# Designing a minibinder against a bacterial universal stress protein

Target, a bacterial universal stress protein: MRVQYILVPVDFSPDAEQALDDAIALGQVFQARLSLLHVVSLPGFTEVNLSAYSQKLENSARQQMETYQQRVTHAGLPSETQVIHGDPYRSIVQAATDQPVDLIIMGTHGRTGIPHLLIGSVAERVVRLAPCPVLVTRCPKDQAPLQVGGVPS

Starting binder, 91 residues: MKKIKTFKIKEEDLDIEALKEILKNGEIEIYYTEEQKEQNEELIALLLLAGAELNKEVPFKFVIKDLGEEKKIKAKIRKEGDEIVIEYEEE

Predicted starting complex, target first:
Amino acid sequence: MRVQYILVPVDFSPDAEQALDDAIALGQVFQARLSLLHVVSLPGFTEVNLSAYSQKLENSARQQMETYQQRVTHAGLPSETQVIHGDPYRSIVQAATDQPVDLIIMGTHGRTGIPHLLIGSVAERVVRLAPCPVLVTRCPKDQAPLQVGGVPS
Amino acid sequence: MKKIKTFKIKEEDLDIEALKEILKNGEIEIYYTEEQKEQNEELIALLLLAGAELNKEVPFKFVIKDLGEEKKIKAKIRKEGDEIVIEYEEE
């Protein structure tokens, strides 16, 4: 089955930038539609009125999503954007369940910045619960490992 | 026992330059169940082909969703006329 519908959860971090680049490139191979999703979640340290603060975050996210969508449009792909409130991994899994998503492409880490964690907590949860394959993108940290996908033996 | 899968791709149908760019930009890991693996064999085969054509020492990993173990994939790639044949097994 060809990949026709790609969900791209984004939090506007550098890993999300990489995931978007990979999603655009893969989308061009399959001529797939991209669904860009940002989940507004509660800040961990704030004691402000959560309803008003969440609205500010939503408005900022919509502006940033417009920039991301312009990159997808420039690449010649159809896309849509969503900004929703909720728990990130639950919202991502629900979106992939409610839509005909063939593949999720997301970054390894979000904004938390835990440097030697192999996979972030949101991505790990999405991988476990998603109804479709999940491609996790990470930036290279070192030179090539010893093995490649094509093996002579 | 290991399964051997054979996947044939017509060379003229490939747009591997975009796939090569994905592999150049970083490491990727694809997570899927055994059921999803069979449904996504085209994606797997194309990524293996792009990696092999780069003659790249920077691999990509396939990780099965139960997350208990990483699995290495051994693949052999050859041309048969106008088709590229990919044989692979998990281990």

All structures and binding outcomes here were predicted by computation, not measured.

## 1. Candidate I30L

I30L was expected to enhance affinity greatly. The starting binder had no reliably modelled placement, but with leucine in its second strand it docked, L30 resting against target L135. The two side chains are equally large and hydrophobic, so the difference may lie in shape. This became the working design.

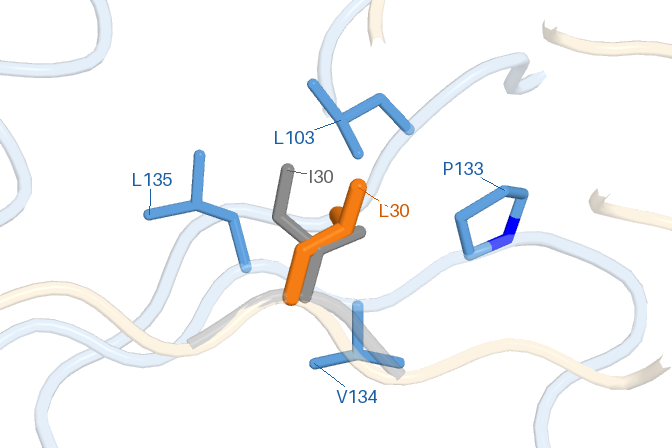
I30L near target L103, P133, V134 and L135, with the old side chain gray, the new one orange and target residues blue. Here and below, any dashes link polar atoms that lie close in one sampled model; some don't hold up in repeat predictions, and the text doesn't count them.

## 2. Candidate L46I/N55G

L46I/N55G was a better predicted binder and was carried forward. In the binder's second helix, L46 had touched target F30, whereas isoleucine also reached V29. Loop position 55 made no lasting contact before or after, and binder A18 newly met target Q28. Broader hydrophobic coverage is a plausible explanation, though the substitutions were not tested separately.

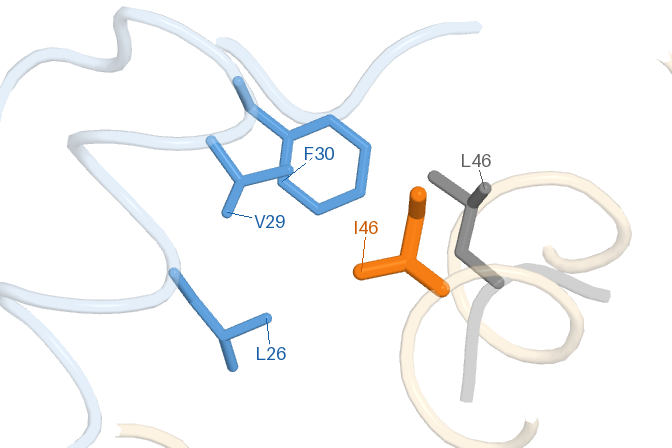
L46I beside target L26, V29 and F30.

## 3. Candidate I64E

I64E was predicted to stabilize the complex and joined the working design. Neither side chain at this third-strand position held a contact with the target, so the effect was probably indirect. Neighboring binder K65 gained a hydrogen bond to the backbone of target V127, and binder E27 settled against target R138. Binder Y31 and L67 let go of target I119 and E124, respectively.

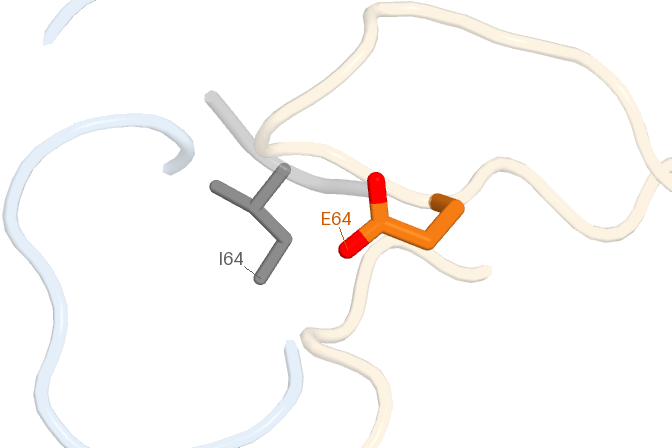
I64E, with the old binder overlaid on the new pose and no target residue near enough to draw.

## 4. Candidate L30D/I46E

L30D/I46E was a far poorer predicted binder and was discarded. Binder L30 had covered target L135, and binder I46 had covered target V29 and F30. With acids at both positions, no dependable docking emerged. Burying charge against hydrophobic surfaces is costly, which probably explains the loss, but the blame cannot be divided.

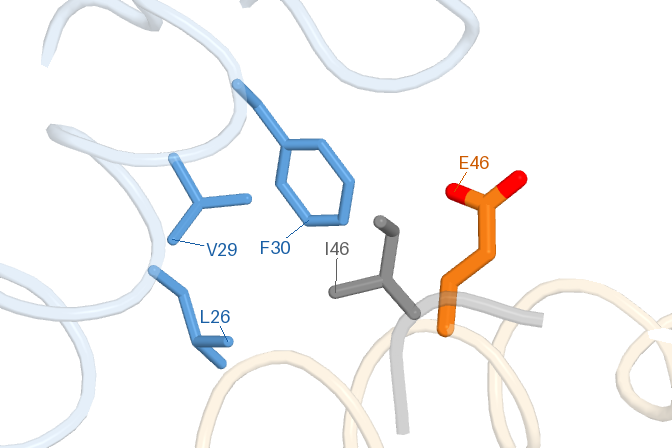
I46E with target L26, V29 and F30.

## 5. Candidate I22V/N40I

I22V/N40I was expected to enhance affinity, and both substitutions were kept. In the binder's first helix, I22 had touched target A25 and L26. The smaller valine sat against D21 and A25, with a backbone hydrogen bond to Q18. In the second helix, N40 had only grazed target M1, D102 and P133, while isoleucine rested on the nonpolar ring of P133.

Binder F7, L14 and L23 also picked up target M1, V29 and D22, respectively, although the salt bridge from binder E42 to target R2 was among the contacts lost. Either substitution could have driven the gain.

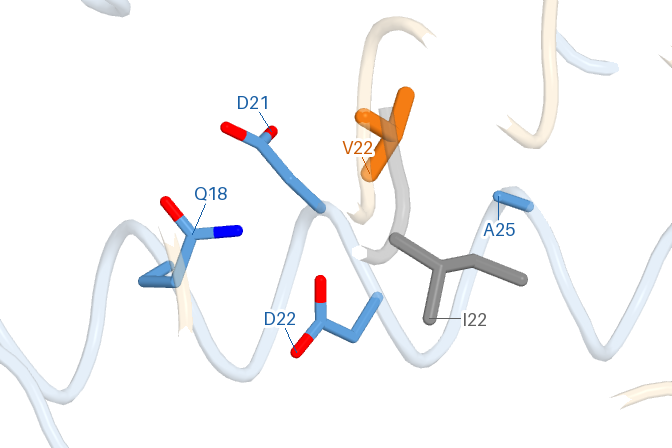
I22V near target Q18, D21, D22 and A25, with the old binder overlaid on the new pose.

## 6. Candidate I40G

I40G was predicted to destabilize the complex severely and was dropped. Glycine had no side chain to replace isoleucine's contact with target P133, and distant binder V22 lost its hold on target Q18 and D21. This lone substitution suggested that position 40 needs some bulk, although glycine's flexibility may also have weakened the helix.

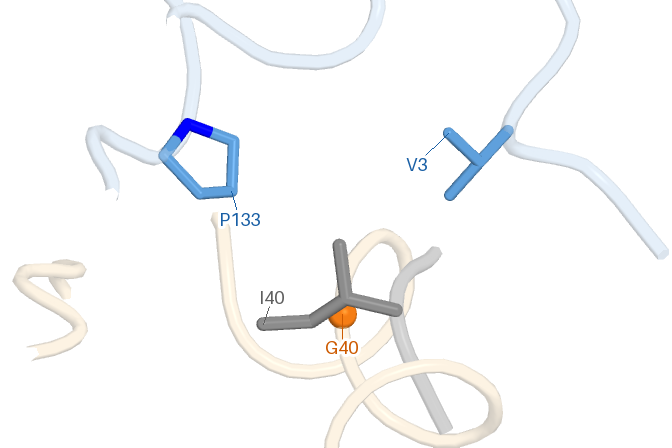
I40G beside target V3 and P133.

## 7. Candidate L14W/E29W

L14W/E29W was expected to reduce affinity sharply, so the working design stood. At binder loop position 14, tryptophan touched target V29 as leucine had. At strand position 29, it kept the backbone hydrogen bond with target V136 but exchanged glutamate's salt bridge to R138 for simple contact. The missing charge pair may have mattered, as may the added bulk at either site.

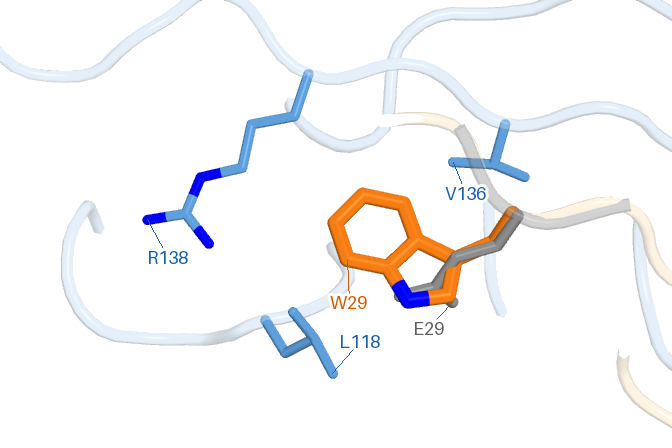
E29W near target L118, V136 and R138.

## 8. Candidate N25R/I28V

N25R/I28V was a poorer predicted binder and was set aside. Binder loop residue N25 had only brushed target P140, whereas arginine formed a salt bridge with D21 and a backbone hydrogen bond to Q18. Strand residue 28 still touched target L135 as valine. However, binder V22 lost its own bond to Q18, and binder F7 and E42 both left target M1. The new salt bridge apparently did not offset the other changes.

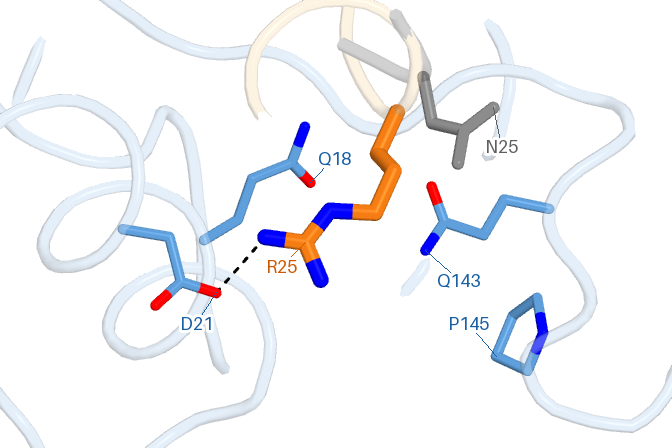
N25R with target Q18, D21, Q143 and P145.

## 9. Candidate V22I/I46L

V22I/I46L was predicted to destabilize the complex greatly and was not kept. Both positions had returned to their starting residues. Binder I22 touched target D22, A25 and L26 but lacked valine's bond to Q18, while binder L46 kept target F30 and lost V29. Together, these reversions suggested that the target helix is sensitive to small differences in side-chain size and branching.

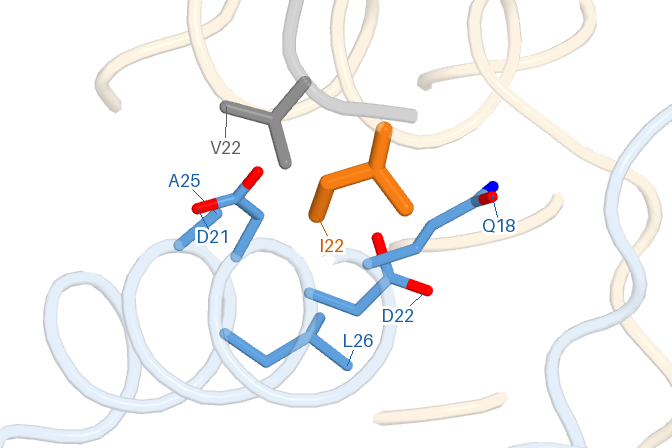
V22I against target Q18, D21, D22, A25 and L26.

## 10. Candidate I28F/E42W

I28F/E42W was expected to reduce affinity and was rejected. Binder I28 had lain against target L135, but phenylalanine met the more polar D22 and T137 instead. In the second helix, tryptophan traded E42's contact with target M1 for R2 and F30. Leaving L135 may have been costly, though neither aromatic was tried alone.

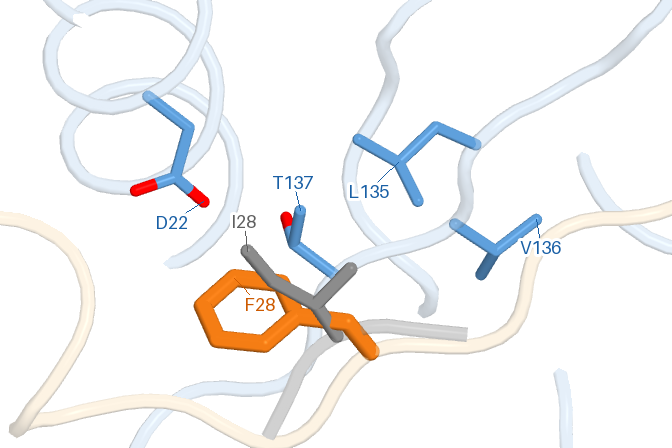
I28F near target D22, L135, V136 and T137.

## 11. Candidate I46V

I46V left predicted affinity essentially unchanged, and the working design retained isoleucine. Valine preserved the contacts with target V29 and F30, and binder L19 also reached V29. Valine and isoleucine both branch at the beta carbon, unlike leucine, so shape may matter more here than length.

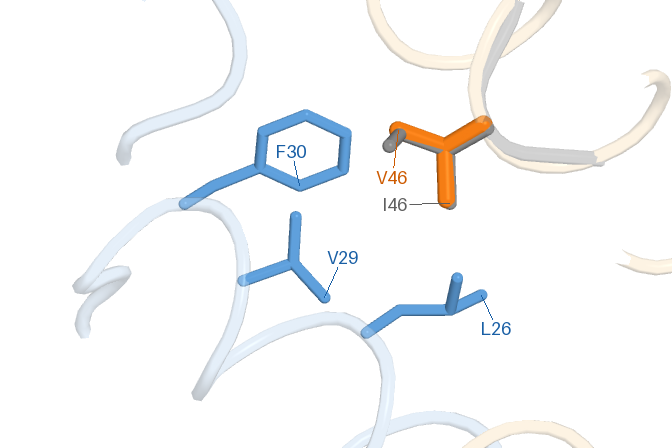
I46V beside target L26, V29 and F30.

## 12. Candidate I40M

I40M was neither a better nor a poorer predicted binder, so I40 stayed. Methionine rested on target P133 just as isoleucine had. Set beside the glycine result, this suggested that the site wants a sizable nonpolar side chain but tolerates different shapes.

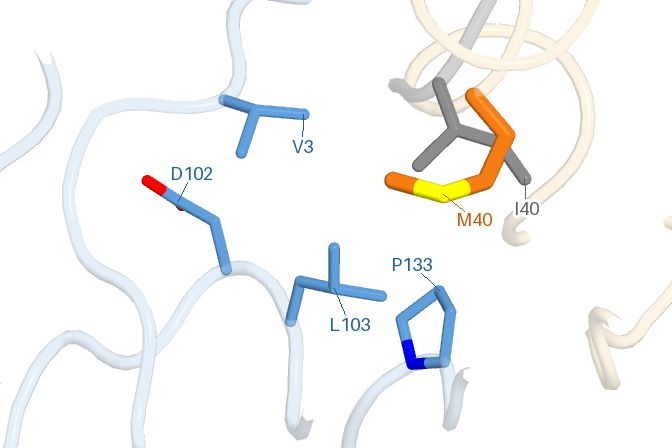
I40M with target V3, D102, L103 and P133.

## 13. Candidate V22R/Y32I

V22R/Y32I was a much poorer predicted binder and was abandoned. Arginine gave up valine's contacts with target D21 and A25, forming a salt bridge with D22 and a hydrogen bond to the backbone of R138. Strand residue 32 still touched target P133 as isoleucine, while binder L23 lost target D22 and binder F7 and E42 lost target M1. The long arginine may have displaced the helix, but removing the tyrosine ring could also have hurt.

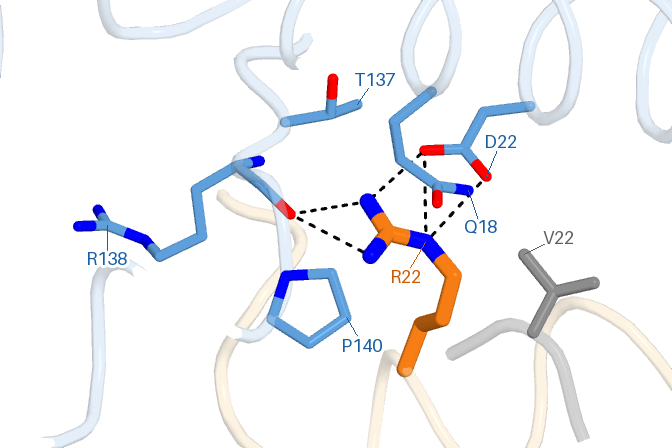
V22R near target Q18, D22, T137, R138 and P140, with the old binder overlaid on the new pose.

## 14. Candidate F7Y/E29I

F7Y/E29I was predicted to destabilize the complex and was not adopted. In the binder's first strand, tyrosine failed to maintain F7's contact with target M1. Binder I29 kept the backbone bond with target V136 but could not form a salt bridge with R138. Both candidates lacking E29 had now fared worse, consistent with a useful charge pair, though each carried a second substitution and also lost the contact at position 7.

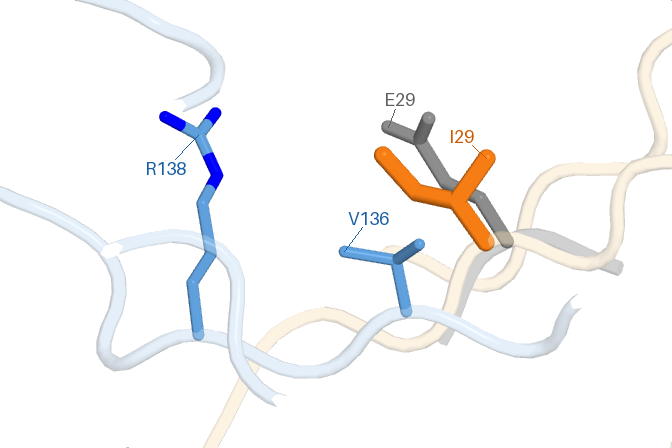
E29I beside target V136 and R138.

## 15. Candidate E27D/L43Q

E27D/L43Q was expected to reduce affinity substantially, leaving the working design unchanged. Aspartate kept strand residue 27's backbone bond with target R138 but lost the salt bridge and side-chain contact, probably because it is shorter. In the second helix, L43 had nestled among target L26, F30 and L103, whereas polar glutamine touched V3 and F30. Either loss could account for the decline.

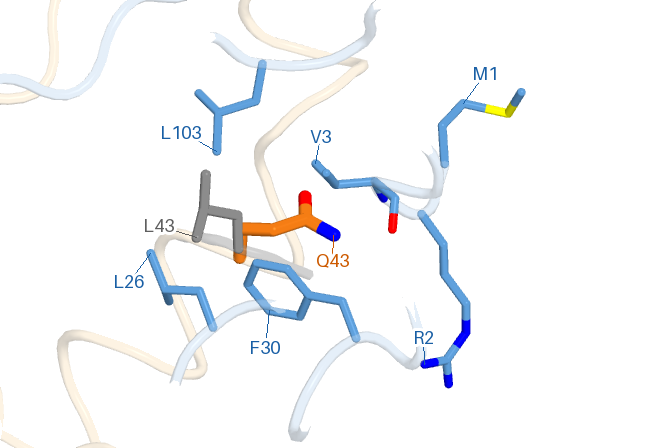
E27D/L43Q, showing L43Q with target M1, R2, V3, L26, F30 and L103.

## The final design

The best design was candidate 5, carrying I22V/I30L/N40I/L46I/N55G/I64E. It had a confidently modelled interface and was a far better predicted binder than the start.

Final binder: MKKIKTFKIKEEDLDIEALKEVLKNGEIELYYTEEQKEQIEELIAILLLAGAELGKEVPFKFVEKDLGEEKKIKAKIRKEGDEIVIEYEEE

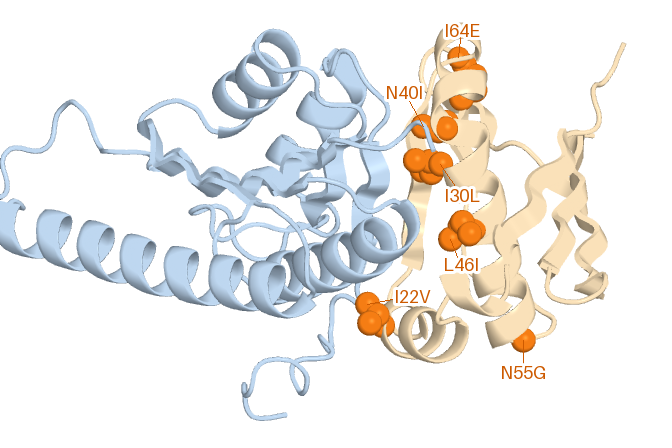
The final complex, with the target pale blue, the binder pale orange and side chains that differ from the start as orange spheres.

## What this target wants from a binder

The predictions favored a binder strand paired along the target's own, with binder E27, E29 and Y31 making backbone hydrogen bonds to target R138, V136 and V134, respectively. The preferred strand had glutamates at 27 and 29 to reach R138, and aliphatic I28 and L30 to cover target L135.

On the binder's second helix, the models favored isoleucine or methionine at 40 against target P133, leucine at 43 among target L26, F30 and L103, and isoleucine or valine at 46 against target V29 and F30. On the first helix, they preferred a compact valine at 22 beside target A25. Away from the contact surface, glutamate at 64 also helped.

The predictions argued against glycine at 40. Less certainly, since these changes came in pairs, they disfavored polar or charged residues at 30, 43 and 46, shortening or removing the glutamates facing R138, and adding large aromatics or arginines at the sites tried, even where new contacts formed.